The target is bacterial holo-[acyl-carrier-protein] synthase, the enzyme that attaches a phosphopantetheine arm to acyl carrier protein.

Target sequence: MGVLGIGFDLVTVSEFAEQMDRPGTAMLDNFTPGERRDAATRSSDPARHFAARWAAKEAVIKAWSTSHFASPPVLPEMVHHLIEVVTDAWGRPGIRLRGDVAEYLMDARIHISLTHDGDMAGAFAVIESP

The binder is a nanobody (VHH), with this starting sequence: QVQLVESGGGLVQPGGSLRLSCAASGFTVGDYLTTWVRQAPGKGPEWIAVIYGDRIIYRTDSTKGRFTISRDNAKNTLYLQMTSLKPEDTALYYCAKVYVIQFRFEIEYRGPGTQVTVSS

This is the structural model for those sequences.
């Protein structure tokens, strides 16, 4: 058992919101229907909600790259929608995995922490062997 | 709306064969982890196999070599080909859409199941 990798990401909420508002953007394709529904129904600040989840996805990807994840040229580039951020009844975050990400990380435990302060959202991820 | 509907179950003699089908709607079977699970009377659920795309991700030892999971994206259907059936294969068989959380497979949606009974 041990830590396989760690990842950290910061997102400027206002800049992220501008990207989400651009005409023709595919940015929402990076979020699951559940994440989009949660932003619409369970968050007083949808831009911060999406920014924090983006940071979480990025943190997991960074932690994954340091956990002996292969770096072949054929790996998919668009994995963000396969890393779903969920919250329990008490607001604690968790990660659901699908597709290629689930295949590679199914035997690993992922710990995630989310935060925000001012115009910044951040996430920290730890991937460990059980 | 995600739906999964199983068919193809029934009564079969030991040594026989059946093919179970799982018609899916609301998602494309090849894009997600999907599974067949069985539950015999008085026992907990047993995950038979998990498939993603063309890859078998997990397969239980008790049916290895006799049961084959597959899919047809054009029909959006998951299959379980069962051969050399034994009385201990008697169970309710259901298919499910699956995700991974905390290094465990969990069912997102399942069907109502189809009964398989192996008896003389």

Numbering is sequential along each chain and follows no antibody scheme. The target site includes strand residues V86, G94 to L97, R109 and I110; helix residues H81, L82, D100, A102, E103 and L105; and loop residues R98, G99 and M106 to A108.

All structures and effects on binding here are a model's plausible guesses, computed rather than measured. Each mutant is compared with the parent, meaning the best design so far. The first parent is the starting nanobody, which cannot be placed on the target with confidence.

## Mutant 1: I57Y

Problem: If the parent acquires I57Y in CDR2, which way does predicted binding move?

Solution: Downward, most likely. A branched aliphatic side chain becomes a larger phenol, but neither design has a reliable pose, so contacts cannot explain the drop. The parent keeps I57.

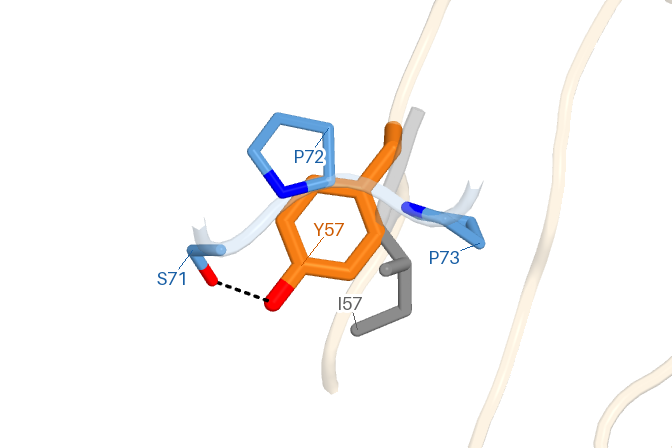
I57Y is shown with the old binder laid onto the new pose, the old side chain gray, the new one orange, and target S71, P72 and P73 blue. The close-ups each come from a single predicted structure, whose polar contacts are dashed; a bond that most other predictions lack is treated as absent in the text.

## Mutant 2: I101V

Problem: Is I101V, in the binder's CDR3, a neutral swap as far as binding goes?

Solution: No, it is predicted to be detrimental. Valine keeps the branching of isoleucine but is one carbon smaller. With both placements uncertain, the loss cannot be traced to a contact, and I101 stays.

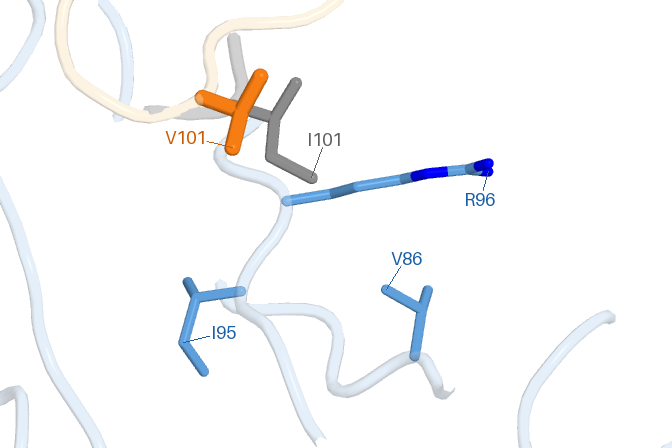
I101V is shown with target V86, I95 and R96.

## Mutant 3: Q102S

Problem: Would Q102S in CDR3 help or hurt the interaction with the target?

Solution: Hurt, by prediction. Serine is still polar but has much less reach than glutamine. Neither design docks convincingly enough to show whether that matters, and the swap is dropped.

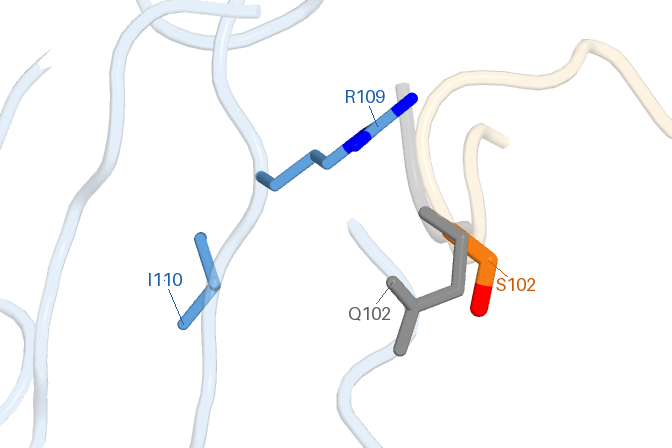
Q102S is shown with target R109 and I110.

## Mutant 4: F105P

Problem: Suppose the parent takes on F105P in CDR3. Where is binding expected to go?

Solution: Most likely down. Proline removes an aromatic ring and restricts the backbone. Either could be costly, but there is no trustworthy pose to decide between them. F105 remains.

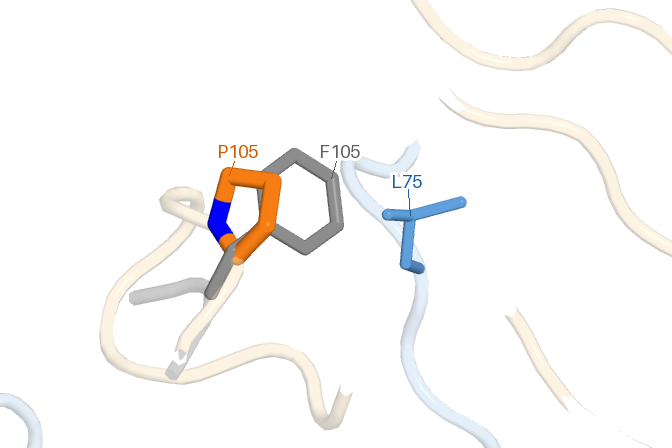
F105P is shown with target L75, the old binder laid onto the new pose.

## Mutant 5: Y52F

Problem: Is binding indifferent to Y52F in the nanobody's CDR2?

Solution: No, the computed effect is detrimental. The ring stays and only its hydroxyl goes. Placement is unresolved before and after, so no lost partner can be named. The parent is unchanged.

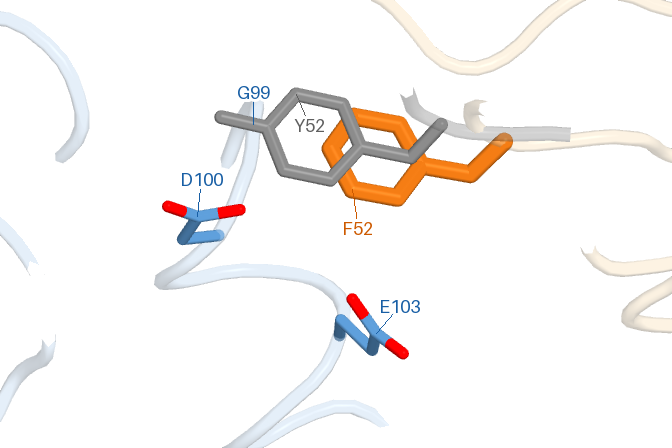
Y52F is shown with target G99, D100 and E103.

## Mutant 6: V100P

Problem: Does V100P in the binder's CDR3 help or hurt?

Solution: It is expected to hurt. Proline lacks the backbone NH that valine can offer to a hydrogen bond, though without a dependable pose for either design this is only a possible cause. V100 is retained.

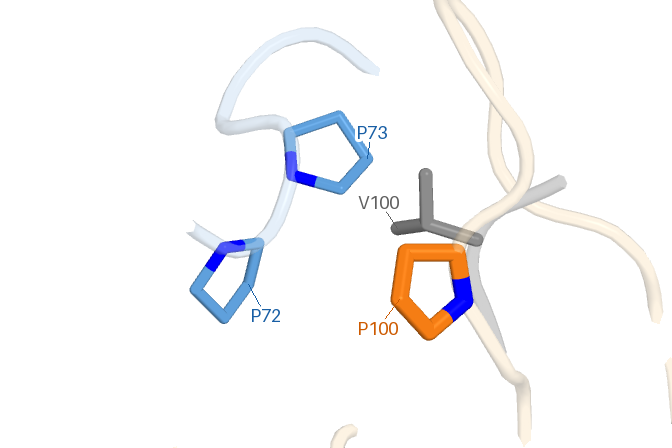
V100P is shown with target P72 and P73, the old binder laid onto the new pose.

## Mutant 7: F103E

Problem: If F103E enters the parent's CDR3, in which direction does modelled binding shift?

Solution: Downward, in all likelihood. A hydrophobic ring gives way to a negative charge. Neither version settles into a credible complex, leaving the reason open, and the swap is set aside.

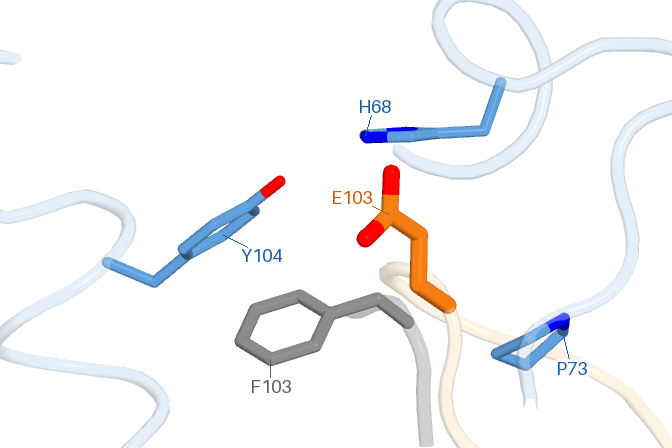
F103E is shown with target H68, P73 and Y104, the old binder laid onto the new pose.

## Mutant 8: I101F

Problem: Is I101F in the binder's CDR3 neutral for binding?

Solution: No, it is predicted to be highly beneficial. Where the parent has no reliable placement, the mutant docks with F101 lying against target G94, I95 and R96. Glycine leaves the strand's surface exposed, and arginine offers a long aliphatic stem. A broad ring plausibly covers this patch better than isoleucine or the still smaller valine. This mutant becomes the parent.

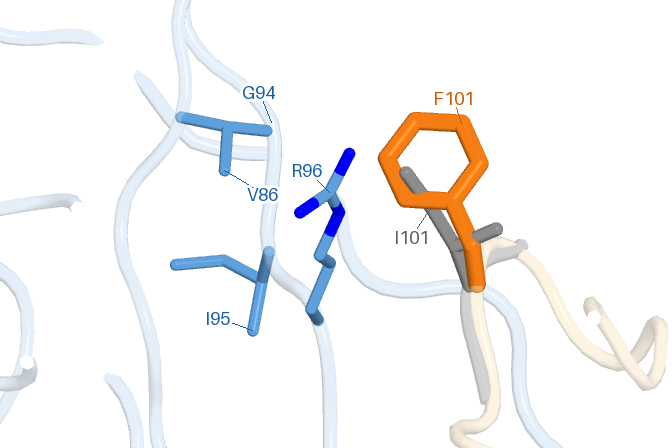
I101F is shown with target V86, G94, I95 and R96.

## Mutant 9: E108Q

Problem: Would E108Q in CDR3 help or hurt the new parent's interaction?

Solution: Hurt, and badly, according to the prediction. Binder E108 forms a salt bridge with target R98. Glutamine has nearly the same shape but no charge, and with it the pose becomes uncertain. This suggests that the charge pairing itself matters, and E108 stays.

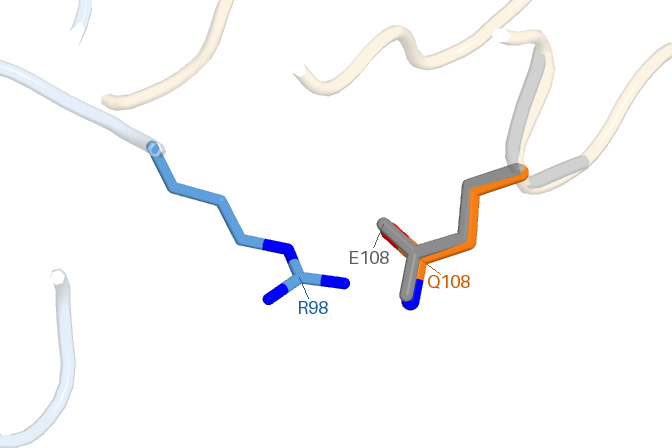
E108Q is shown with target R98, the mutant laid onto the parent's pose.

## Mutant 10: Q102A

Problem: Imagine the parent with Q102A in CDR3. Which way does predicted binding go?

Solution: Steeply downward, most likely. Binder Q102 only grazes target I95, R109 and I110, yet the alanine mutant has no dependable placement. Such light contacts do not account for so large a drop, although the earlier serine result also hints that length is useful here. Q102 is kept.

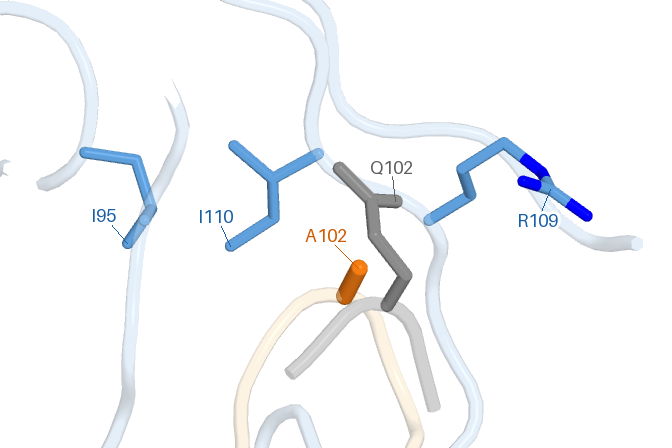
Q102A is shown with target I95, R109 and I110, the mutant laid onto the parent's pose.

## Mutant 11: I57Y

Problem: With F101 now in the parent, is the CDR2 swap I57Y neutral?

Solution: Yes, predicted binding is about the same. Binder I57 rests against target M106. Tyrosine preserves that contact and adds a hydrogen bond to target E103, but binder Y32 loses its packing against target R98. The gain and loss may cancel, and the swap is not carried forward.

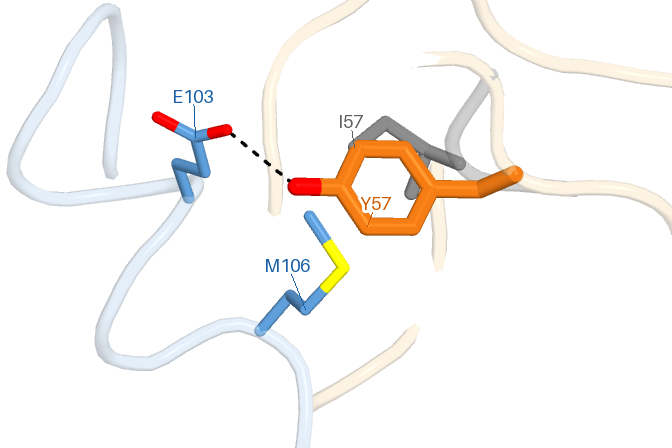
I57Y is shown with target E103 and M106.

## Mutant 12: L33Y

Problem: Would L33Y in the binder's CDR1 help or hurt the interaction?

Solution: Hurt, by a wide computed margin. L33 just brushes target G99 and A102, and with tyrosine the complex is no longer modelled confidently. The space beside the target helix may be too tight for a long, rigid phenol. The parent keeps leucine.

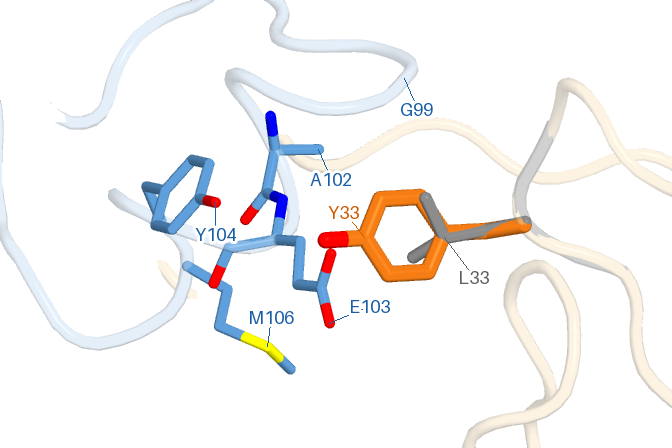
L33Y is shown with target G99, A102, E103, Y104 and M106, the mutant laid onto the parent's pose.

## Mutant 13: Y99W

Problem: If the parent acquires Y99W in CDR3, where does binding head?

Solution: Sharply downward, the model suggests. Binder Y99 hydrogen-bonds to target R96 and lies against both R96 and R98, whereas the tryptophan mutant cannot be placed reliably. The bulkier indole has no hydroxyl and probably cannot reproduce that fit among the arginines. Y99 stays.

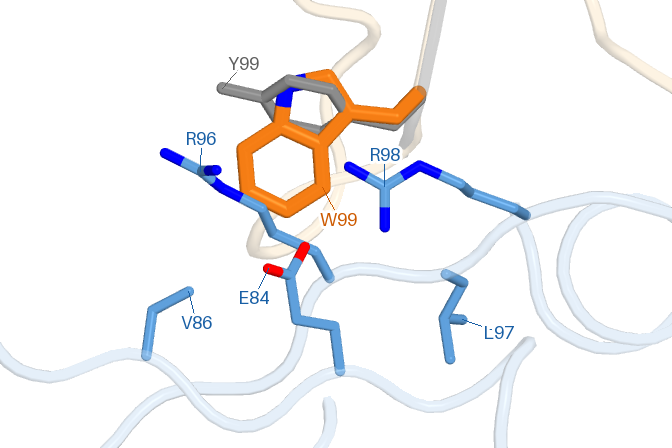
Y99W is shown with target E84, V86, R96, L97 and R98, the mutant laid onto the parent's pose.

## Mutant 14: Y52I

Problem: Is Y52I in the nanobody's CDR2 a neutral swap?

Solution: No, it is expected to benefit binding. Y52 sits against target G99, D100 and E103, hydrogen-bonding to the side chain and backbone of D100. Isoleucine keeps only the packing with G99 and E103. Elsewhere, however, binder R55 gains a salt bridge with target D100 and leans on E103, while binder Y32 meets target L82.

The smaller residue may let arginine reach the acidic helix. That would fit Y52F, which gives up the hydroxyl without freeing much room, albeit in a different parent. I52 joins F101 in the parent.

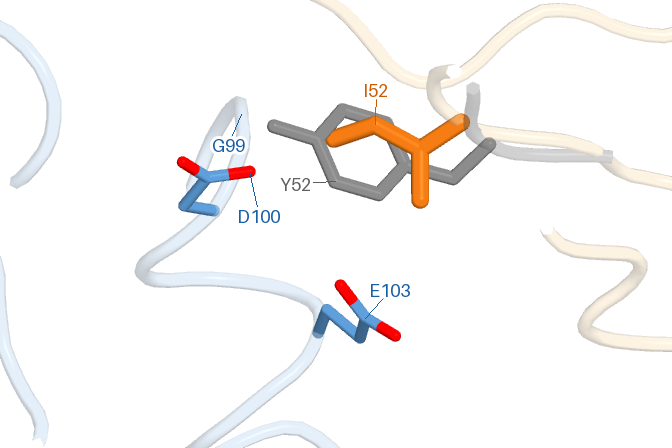
Y52I is shown with target G99, D100 and E103.

## Mutant 15: L33F

Problem: Does L33F in CDR1 help or hurt the interaction with the target?

Solution: It hurts, in the prediction. Binder L33 now sits against target A102, and phenylalanine extends the contact to E103 and M106. Meanwhile, binder R55 loses its salt bridge with target D100, and binder I57 loses its packing against target E103. As with tyrosine, a ring here seems to crowd the interface. L33 remains.

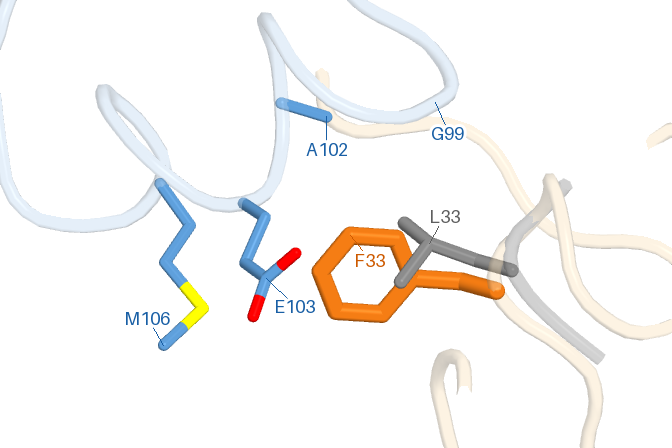
L33F is shown with target G99, A102, E103 and M106.

## Mutant 16: D31L

Problem: Suppose D31L is added to the parent's CDR1. Which way does computed binding move?

Solution: Far downward, most likely. Aspartate and leucine both make only glancing contact with target G99 and D100, so the contacts do not explain the result. Aspartate might support the loop's shape or suit an exposed position, but that is conjecture. D31 is retained.

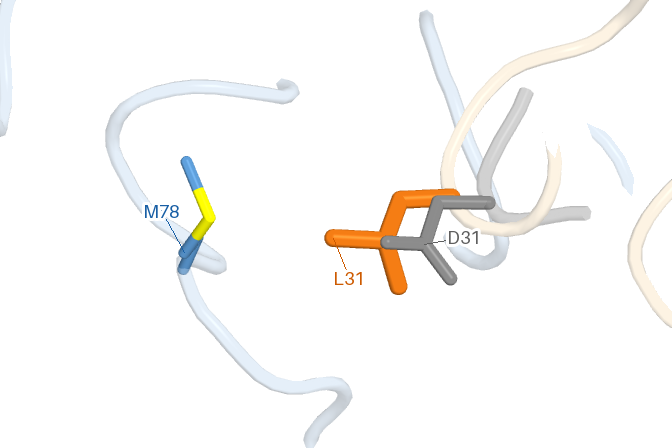
D31L is shown with target M78.

## Mutant 17: F103G

Problem: Is F103G in the binder's CDR3 neutral as far as binding goes?

Solution: No, the predicted effect is beneficial. F103 lies across target D107, A108, R109 and P130. Glycine gives up that packing and forms a backbone-to-backbone hydrogen bond with target A108, while binder Q102 gains a hydrogen bond to the backbone of target I110. Glycine's small size and flexibility probably let the loop approach the strand, which glutamate, tried earlier, would not do as readily. The swap is kept.

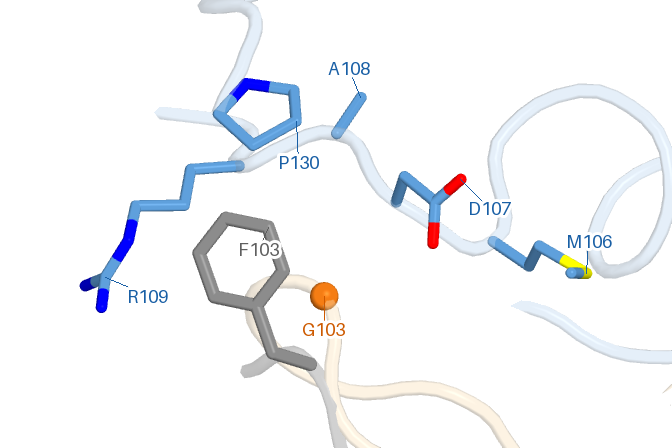
F103G is shown with target M106, D107, A108, R109 and P130.

## What the target wants

The best design overall is Y52I/I101F/F103G, which has a confidently modelled interface and ranks far above the start in predicted binding.

Final sequence: QVQLVESGGGLVQPGGSLRLSCAASGFTVGDYLTTWVRQAPGKGPEWIAVIIGDRIIYRTDSTKGRFTISRDNAKNTLYLQMTSLKPEDTALYYCAKVYVFQGRFEIEYRGPGTQVTVSS

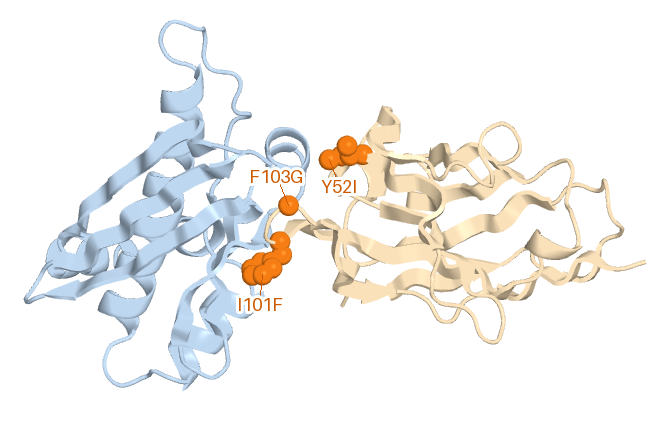
The whole final complex shows the target in pale blue and the binder in pale orange, with side chains that differ from the start as orange spheres.

The predictions favor a CDR3 that runs close along the target's backbone. Binder V100 and G103 make main-chain hydrogen bonds with target L97 and A108, respectively, and the long polar Q102 reaches the backbone of target I110. They also favor phenylalanine at binder position 101 over target G94 to R96, tyrosine at binder position 99 against target R96, and a negative charge at binder position 108 opposite target R98.

Around the target helix, the preference is for aliphatic side chains beside a positive charge. Binder L33 meets target A102, binder I52 meets target G99 and E103, and binder R55 pairs with target D100 and E103. Target M106 is covered by binder I57, V100 and F105, while binder Y32 rests on target L82 and R98. Binder K97 and R104 sit near like charges, target R98 and R109, but no mutant tests their cost.

In the binder, the predictions argue against aromatic rings at 33, tryptophan at 99, shorter side chains at 101 or 102, and loss of the acid at 31 or 108. Proline at 100 or 105 and glutamate at 103 are also disfavored, though that evidence comes from designs whose placement is uncertain.